The target is a FimD/PapC C-terminal domain-containing protein from Morganellaceae, possibly a single domain of it: MLKGEKAFAIIRLADNSYPPFGSIISNAKGRELGIISDDGFAWLTGINPNEEIRVSWGAEQQCVAKLPNKIEPSNKILLLCEK

The starting binder is a nanobody (VHH): QVQLVETGGGLVQAGGSLRLSCAASGNTSRIKRMGWYRQAPGKQRELVAAIIRNGNAAYADSVQGRFTISRDNAKNAVYLQMNSLTPEDTAVYFCNAFVRAGSSPTYFENYWGQGTQVTVSS

This is the structural model for those sequences.
Amino acid sequence: MLKGEKAFAIIRLADNSYPPFGSIISNAKGRELGIISDDGFAWLTGINPNEEIRVSWGAEQQCVAKLPNKIEPSNKILLLCEK
Amino acid sequence: QVQLVETGGGLVQAGGSLRLSCAASGNTSRIKRMGWYRQAPGKQRELVAAIIRNGNAAYADSVQGRFTISRDNAKNAVYLQMNSLTPEDTAVYFCNAFVRAGSSPTYFENYWGQGTQVTVSS
Repeated sequence: MLKGEKAFAIIRLADNSYPPFGSIISNAKGRELGIISDDGFAWLTGINPNEEIRVSWGAEQQCVAKLPNKIEPSNKILLLCEK
Repeated sequence: QVQLVETGGGLVQAGGSLRLSCAASGNTSRIKRMGWYRQAPGKQRELVAAIIRNGNAAYADSVQGRFTISRDNAKNAVYLQMNSLTPEDTAVYFCNAFVRAGSSPTYFENYWGQGTQVTVSS
């Protein structure tokens, strides 16, 4: 049984760059939610409001963002991902 | 340990198609992401396409719309359908897996196949 919502996101780092193409997006439990495309775009699935997500592209190369309290499927979610 | 074996490379004329296959074996339960990299002579290895277990995929801009990555989780296999090939796609294509290692949920080790040559003639 799939749980959670779906949305497009644009993910930015604090320095105005994007996580590398191919970075894995997961929740706090390690469930994979998506993968970074070029320019920081990602299709996210199985997401829940207010949930913490983690973007990882190496052992110590990761950042954390928080999903909004309301996920509207027609809008892209802009997420600030902090190290 | 994880072993990756690629098949499906070869010579094809421009405009043609190829399908690459990669099968993973060994301790495959920790594989998170599978994907394809390519390396042309004198260039750095670059990510072409990647896919996670739920089927979400990402593509390099240069192949978007022409290449399709897919994954069979039961067989621990990943495939790359390459359409509308051009000479610029000529490279050795490597299967890659990000495998969770150690106790951290975000620590990954890369595993690589030996590569399969794709040559696109004009």

Residues are numbered sequentially along each chain, without an antibody numbering scheme. The site consists mainly of strands, where the target's I24 and I35 offer hydrophobic surface and exposed backbone offers hydrogen bonds. Its loops contribute the aromatic F21 and the acidic E32. The nanobody meets this surface with all three CDRs and part of its framework. All structures and binding outcomes here are computed predictions, not measurements.

## Trial 1: I52L + A58S

In the binder's CDR2, I52 packs against the target's E32, G34 and I35, and A58 against its F21, I35 and S37. I52L + A58S is expected to lower affinity sharply. The variant has no reliable pose. Altered branching at 52 or a hydroxyl at 58 could upset the packing, but the two effects cannot be separated.

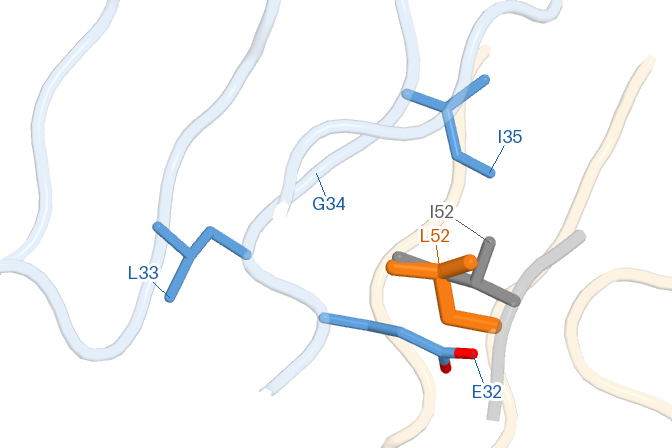
I52L beside the target's E32, L33, G34 and I35, with the old side chain gray, the new one orange and target residues blue. In every panel, a dashed line is a polar contact in that particular model; the text goes by what most predictions agree on, which may be fewer bonds.

## Trial 2: A58N + Y107T

This pair replaces the binder's A58, next to the target's F21 and I35, and Y107 in CDR3, which rests on the target's A59. The predicted effect on binding is strongly negative. No dependable pose emerges. Asparagine may crowd a partly hydrophobic spot, though the loss of tyrosine could also contribute.

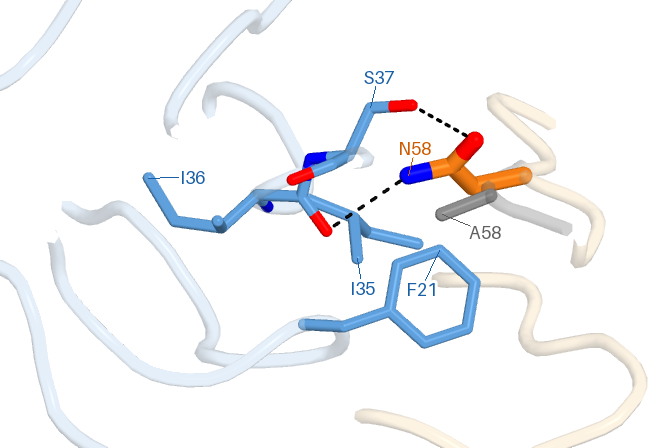
A58N with the target's F21, I35, I36 and S37.

## Trial 3: N56R

The binder's N56, in CDR2, hydrogen-bonds to the backbone of the target's L33 and W43 and lies against G34. The N56R variant is predicted to bind far worse. Its placement is uncertain. A short amide can pair with backbone at close range, a geometry that the long, charged arginine probably cannot reproduce.

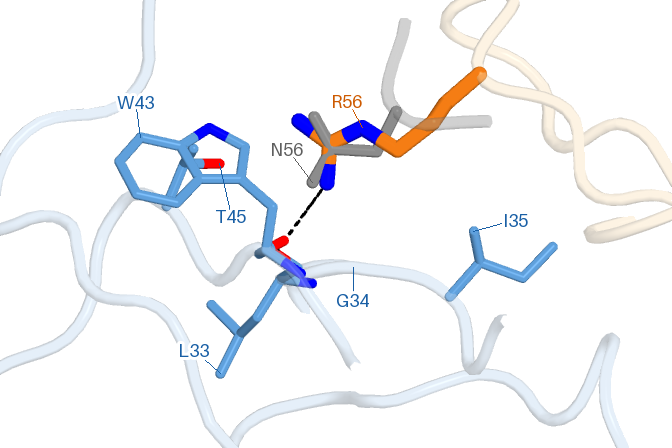
N56R with the target's L33, G34, I35, W43 and T45.

## Trial 4: R33M

R33, in the binder's CDR1, packs on the target's I24 and I35 and hydrogen-bonds to the backbone of G22. R33M is expected to weaken binding greatly. No convincing complex forms. Methionine can mimic arginine's hydrocarbon stem but not its hydrogen-bonding tip, which suggests that this position needs both.

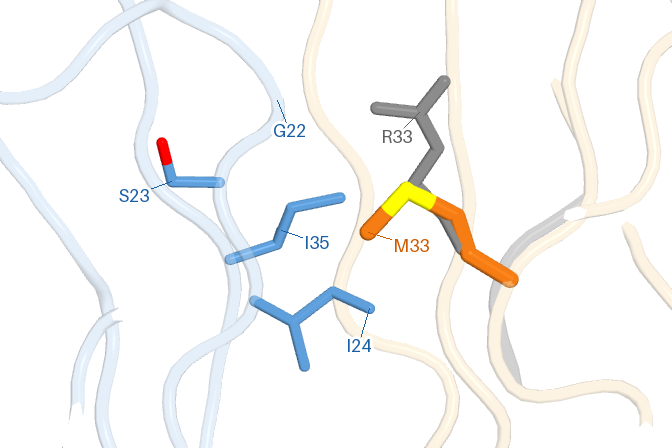
R33M, laid onto the earlier design's pose, with the target's G22, S23, I24 and I35.

## Trial 5: A58L

Here the binder's A58, nestled against the target's F21, I35 and S37, changes alone. The computed effect of A58L is strongly negative. The pose is again unreliable. Leucine is hydrophobic like F21 and I35, so its size is the likelier problem: there seems to be room for little more than a methyl group.

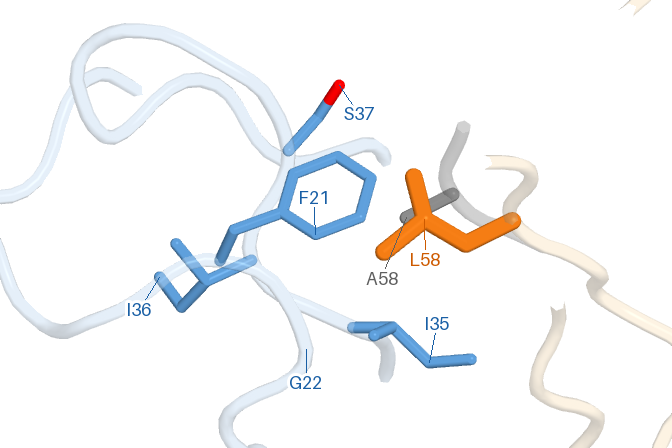
A58L with the target's F21, G22, I35, I36 and S37.

## Trial 6: Y59R

The binder's Y59, in CDR2, only grazes the target's F21. The Y59R variant is predicted to bind better and becomes the best design so far. Arginine makes equally slight contact with F21, so the contacts do not explain the gain.

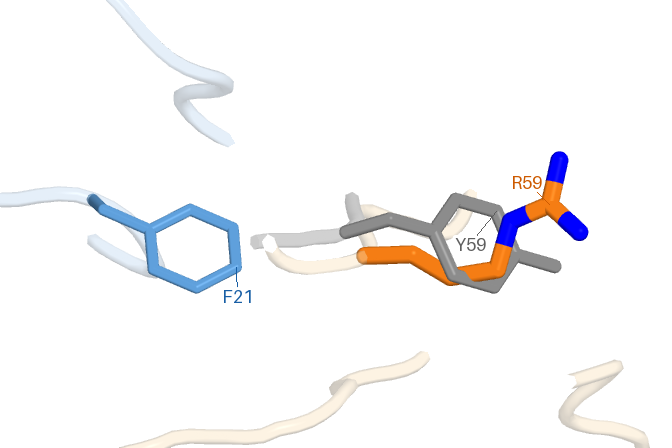
Y59R near the target's F21.

## Trial 7: F98V + F108L

The binder's F98 and F108, both in CDR3, pack on the target's I24, and F108 also meets S56. F98V + F108L is expected to raise affinity, and both swaps are carried forward with R59.

V98 stays on the target's I24, while L108 keeps only S56. The binder's K32 now reaches the target's I24 and hydrogen-bonds to S26, and its I52 gains contact with L33. Removing the bulky rings may let neighbouring loops settle closer, although neither swap can be credited alone.

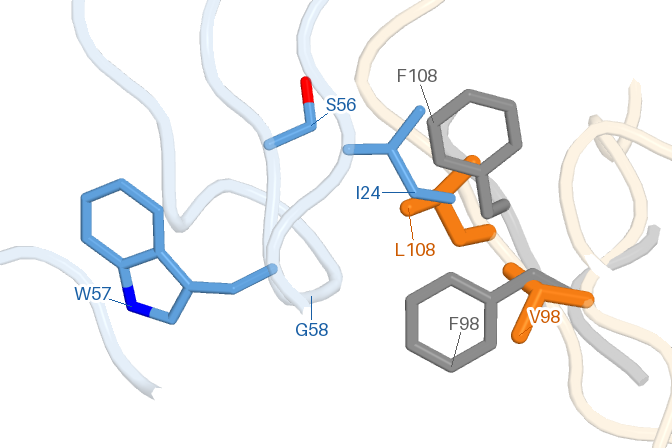
F98V + F108L with the target's I24, S56, W57 and G58.

## Trial 8: I31V + N54D

The binder's I31, in CDR1, brushes the target's E32. Its N54, in CDR2, hydrogen-bonds to the target's T45 and the backbone of E32. The predicted effect of I31V + N54D is negative relative to the best design so far.

V31 makes no lasting contact. D54 keeps the bond to T45 and touches the target's L2, but loses the backbone bond. The binder's K32 also leaves I24 and S26, and L108 leaves S56. Aspartate lacks the amide's hydrogen-bond donor and brings negative charge near E32, a plausible cost, though V31 may share responsibility.

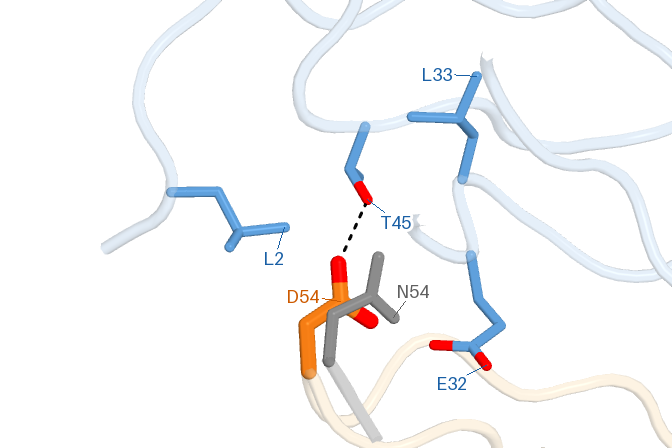
N54D with the target's L2, E32, L33 and T45.

## Trial 9: N54D + N56L

These binder asparagines both hydrogen-bond to target backbone, N54 at E32 and N56 at L33 and W43, and N54 also bonds to T45. The N54D + N56L variant is predicted to bind far worse.

D54 forms a salt bridge with the target's R31, but the binder's R53 now lies near that same positive charge. L56 packs on the target's W43 and T45, and the binder's I52 loses L33. The new contacts apparently cannot replace the hydrogen bonds to backbone.

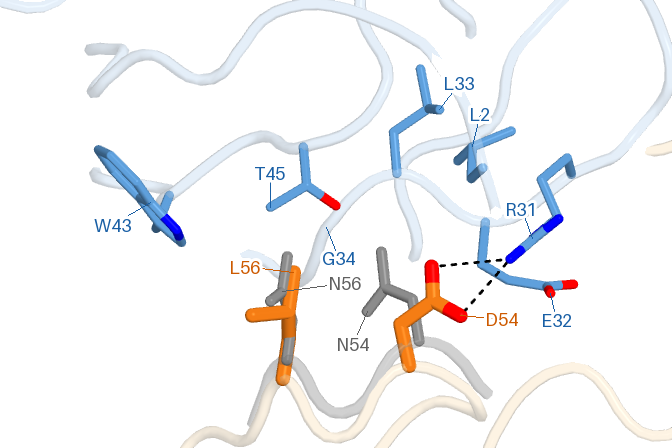
N54D + N56L with the target's L2, R31, E32, L33, G34, W43 and T45.

## Trial 10: I52F

The binder's I52 lies along the target's strand from E32 to I35. I52F is expected to lower affinity steeply. The pose shifts: F52 lands on the target's G22, S23 and W57, and the binder's K32 loses I24, S26 and G30. The ring probably cannot fit where isoleucine sits.

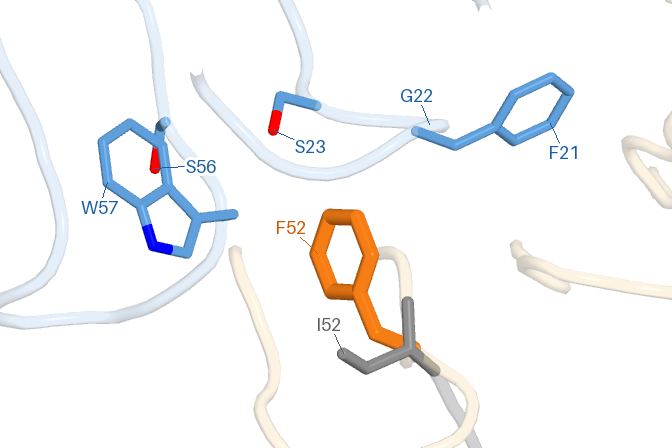
I52F, with the old binder laid onto the new pose, near the target's F21, G22, S23, S56 and W57.

## Trial 11: I52R + Y107A

This pair replaces the binder's I52, on the target's E32 to I35, and Y107, on its A59. The modelled effect on binding is strongly negative. The variant finds no trustworthy pose. A long, charged side chain seems ill suited to the close packing at 52, though Y107A is not tested separately.

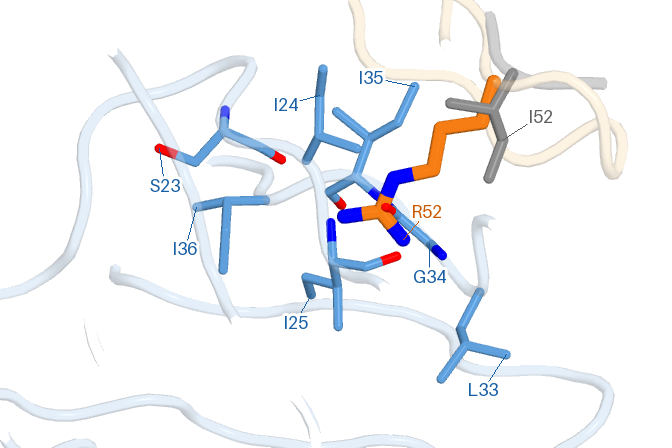
I52R, laid onto the earlier design's pose, with the target's S23 to I25 and L33 to I36.

## Trial 12: K32L + T106W

The binder's K32 packs on the target's I24 and E32, forms a salt bridge with E32, and hydrogen-bonds to S26 and the G30 backbone. T106, in CDR3, touches the target's Q62. The K32L + T106W variant is predicted to bind about equally and is not kept.

L32 retains the packing without the polar bonds, and W106 skims the target's S26, A28 and Q62. The binder's R53 gains packing and a backbone hydrogen bond with E32, and L108 meets W57, while I52 loses L33. Either lysine's polar bonds are dispensable or these gains offset them.

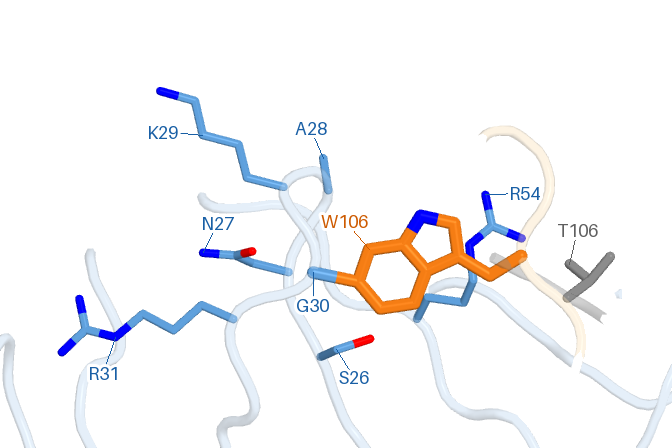
T106W with the target's S26 to R31 and R54.

## Trial 13: I51F

The binder's I51, in CDR2, has only marginal contact with the target's I35. I51F is expected to reduce affinity greatly. No reliable pose results, which so slight a contact does not explain. This position commonly faces the nanobody's core, so a ring may distort CDR2 from within.

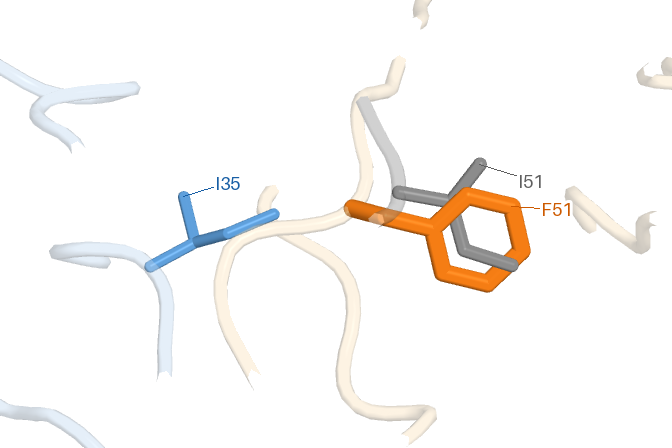
I51F, laid onto the earlier design's pose, near the target's I35.

## Trial 14: A58N

In the best design so far, the binder's A58 packs on the target's F21 and I35. The predicted effect of A58N alone is strongly negative. N58 keeps both contacts and adds a hydrogen bond to the target's I36 backbone, but the binder's A60 comes off F21. As with leucine, extra bulk seems the likely cost, and the new bond does not repay it.

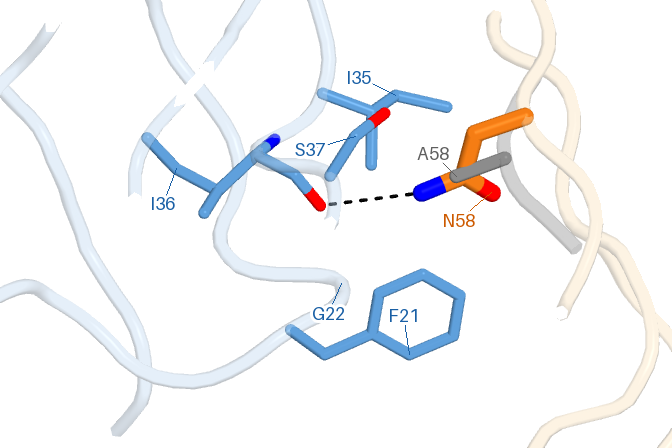
A58N with the target's F21, G22, I35, I36 and S37.

## Trial 15: I52V + N54D

The binder's I52 covers the target's E32 to I35, and N54 bonds to its T45 and E32 backbone. The I52V + N54D variant is predicted to bind much worse. It has no well-defined pose. Valine may underfill the space at 52, but aspartate at 54 also appears in earlier setbacks, so the cause remains ambiguous.

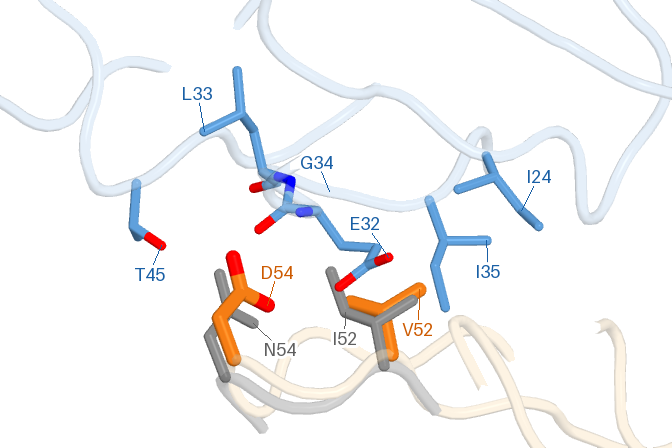
I52V + N54D, laid onto the earlier design's pose, with the target's I24, E32 to I35 and T45.

## Trial 16: K32F + N56R

The binder's K32 contacts the target's I24, S26, G30 and E32, while N56 bonds to the backbone of L33 and W43. K32F + N56R is expected to lower affinity sharply. The pose is uncertain. N56R alone has a similar effect in trial 3, so little can be inferred about phenylalanine at 32.

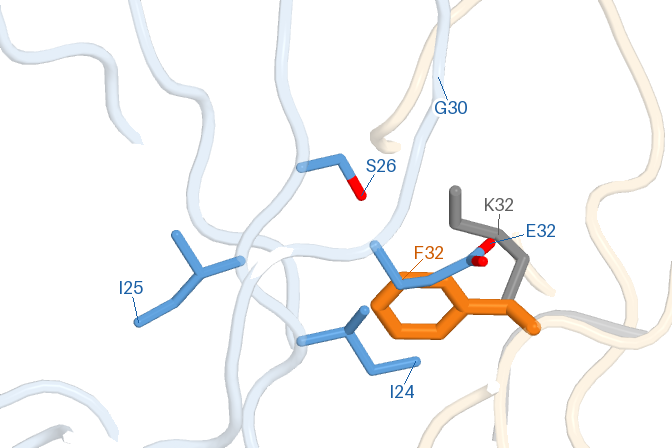
K32F, laid onto the earlier design's pose, with the target's I24, I25, S26, G30 and E32.

## Trial 17: I31P + R59H

Both binder positions are peripheral, with I31 brushing the target's E32 and R59 its F21. The predicted effect of I31P + R59H is neutral, and the pair is not kept. P31 has no persistent contact, and H59 still grazes F21. The binder's K32 loses I24 and S26, and I52 loses L33, suggesting that those contacts are not essential.

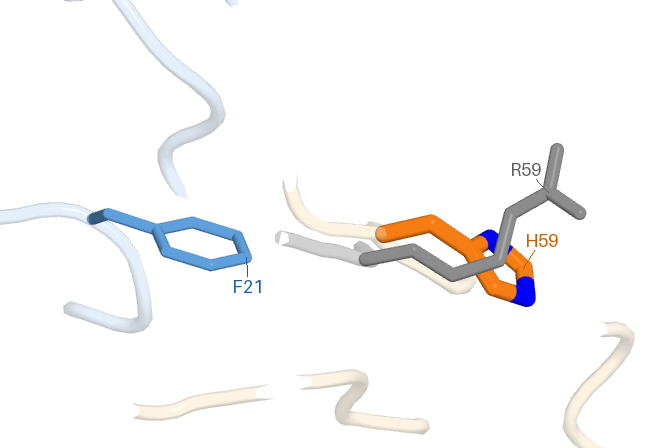
R59H near the target's F21.

## Trial 18: R53Y + Y107R

The binder's R53, in CDR2, forms a salt bridge with the target's E32, and Y107 rests on its A59. The R53Y + Y107R variant is predicted to bind better and becomes the best design so far.

Y53 packs on the target's R31 and E32 and hydrogen-bonds to the L2 backbone, while R107 makes no steady contact. The backbone of the binder's D61 bonds to the target's D38, and N54 loses its bond to E32. Tyrosine may suit this spot by offering broad packing without a positive charge beside R31, although the two swaps are not separated.

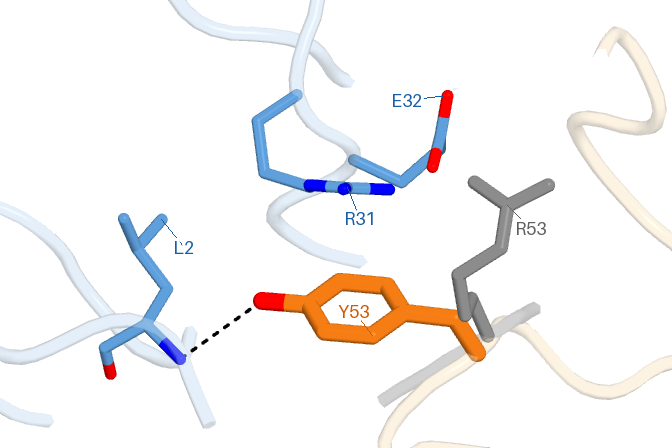
R53Y with the target's L2, R31 and E32.

## Trial 19: P105L + R107I

Neither P105 nor R107, in the binder's CDR3, holds a lasting contact with the target. P105L + R107I is expected to leave affinity about intact and is not kept. L105 lightly touches the target's A28, K29 and G30, and I107 stays clear. Both positions probably lie too far out to matter much.

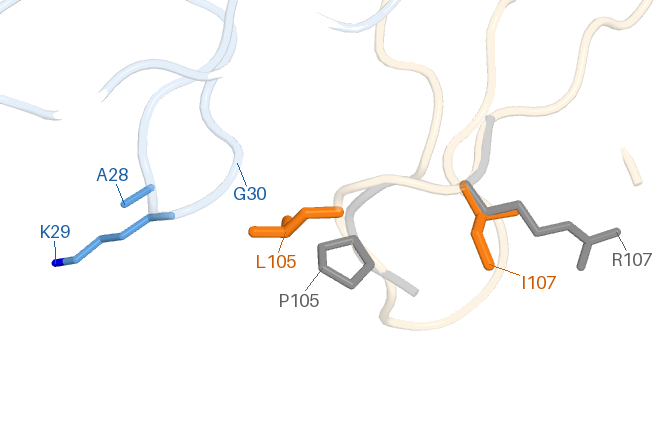
P105L + R107I near the target's A28, K29 and G30.

## What the target wants from a binder

The best design overall comes from trial 18 and carries R53Y + Y59R + F98V + Y107R + F108L. It has a confidently modelled interface and is predicted to bind far better than the start.

Its sequence is: QVQLVETGGGLVQAGGSLRLSCAASGNTSRIKRMGWYRQAPGKQRELVAAIIYNGNAARADSVQGRFTISRDNAKNAVYLQMNSLTPEDTAVYFCNAVVRAGSSPTRLENYWGQGTQVTVSS

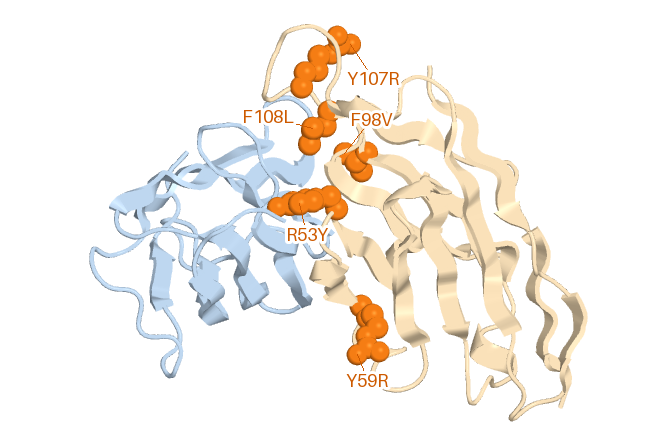
The final complex, with the target pale blue, the binder pale orange and side chains that differ from the start as orange spheres.

The predictions favor a binder that fits closely against the target's strands and hydrogen-bonds to their backbone. Binder position 33 calls for arginine, with its stem on the target's I24 and I35 and its tip at G22. Isoleucine suits 52, alanine suits the tight space at 58, and asparagine at 56 pairs with the backbone of the target's L33 and W43. Asparagine is also preferred to aspartate at 54, beside the target's T45, although that swap is only tested in pairs. The binder's L47 and A60 cover the target's F21 but are never varied.

Around this core, the predictions favor arginine over tyrosine at 59, smaller aliphatic side chains at 98 and 108 together, and tyrosine at 53 paired with arginine at 107. Binder positions 31, 32 and 105 to 107 tolerate some paired swaps. The changes to avoid, on these predictions, are added bulk at 51, 52 or 58 and the loss of the backbone-binding groups at 33 or 56, even when the replacement offers a new contact.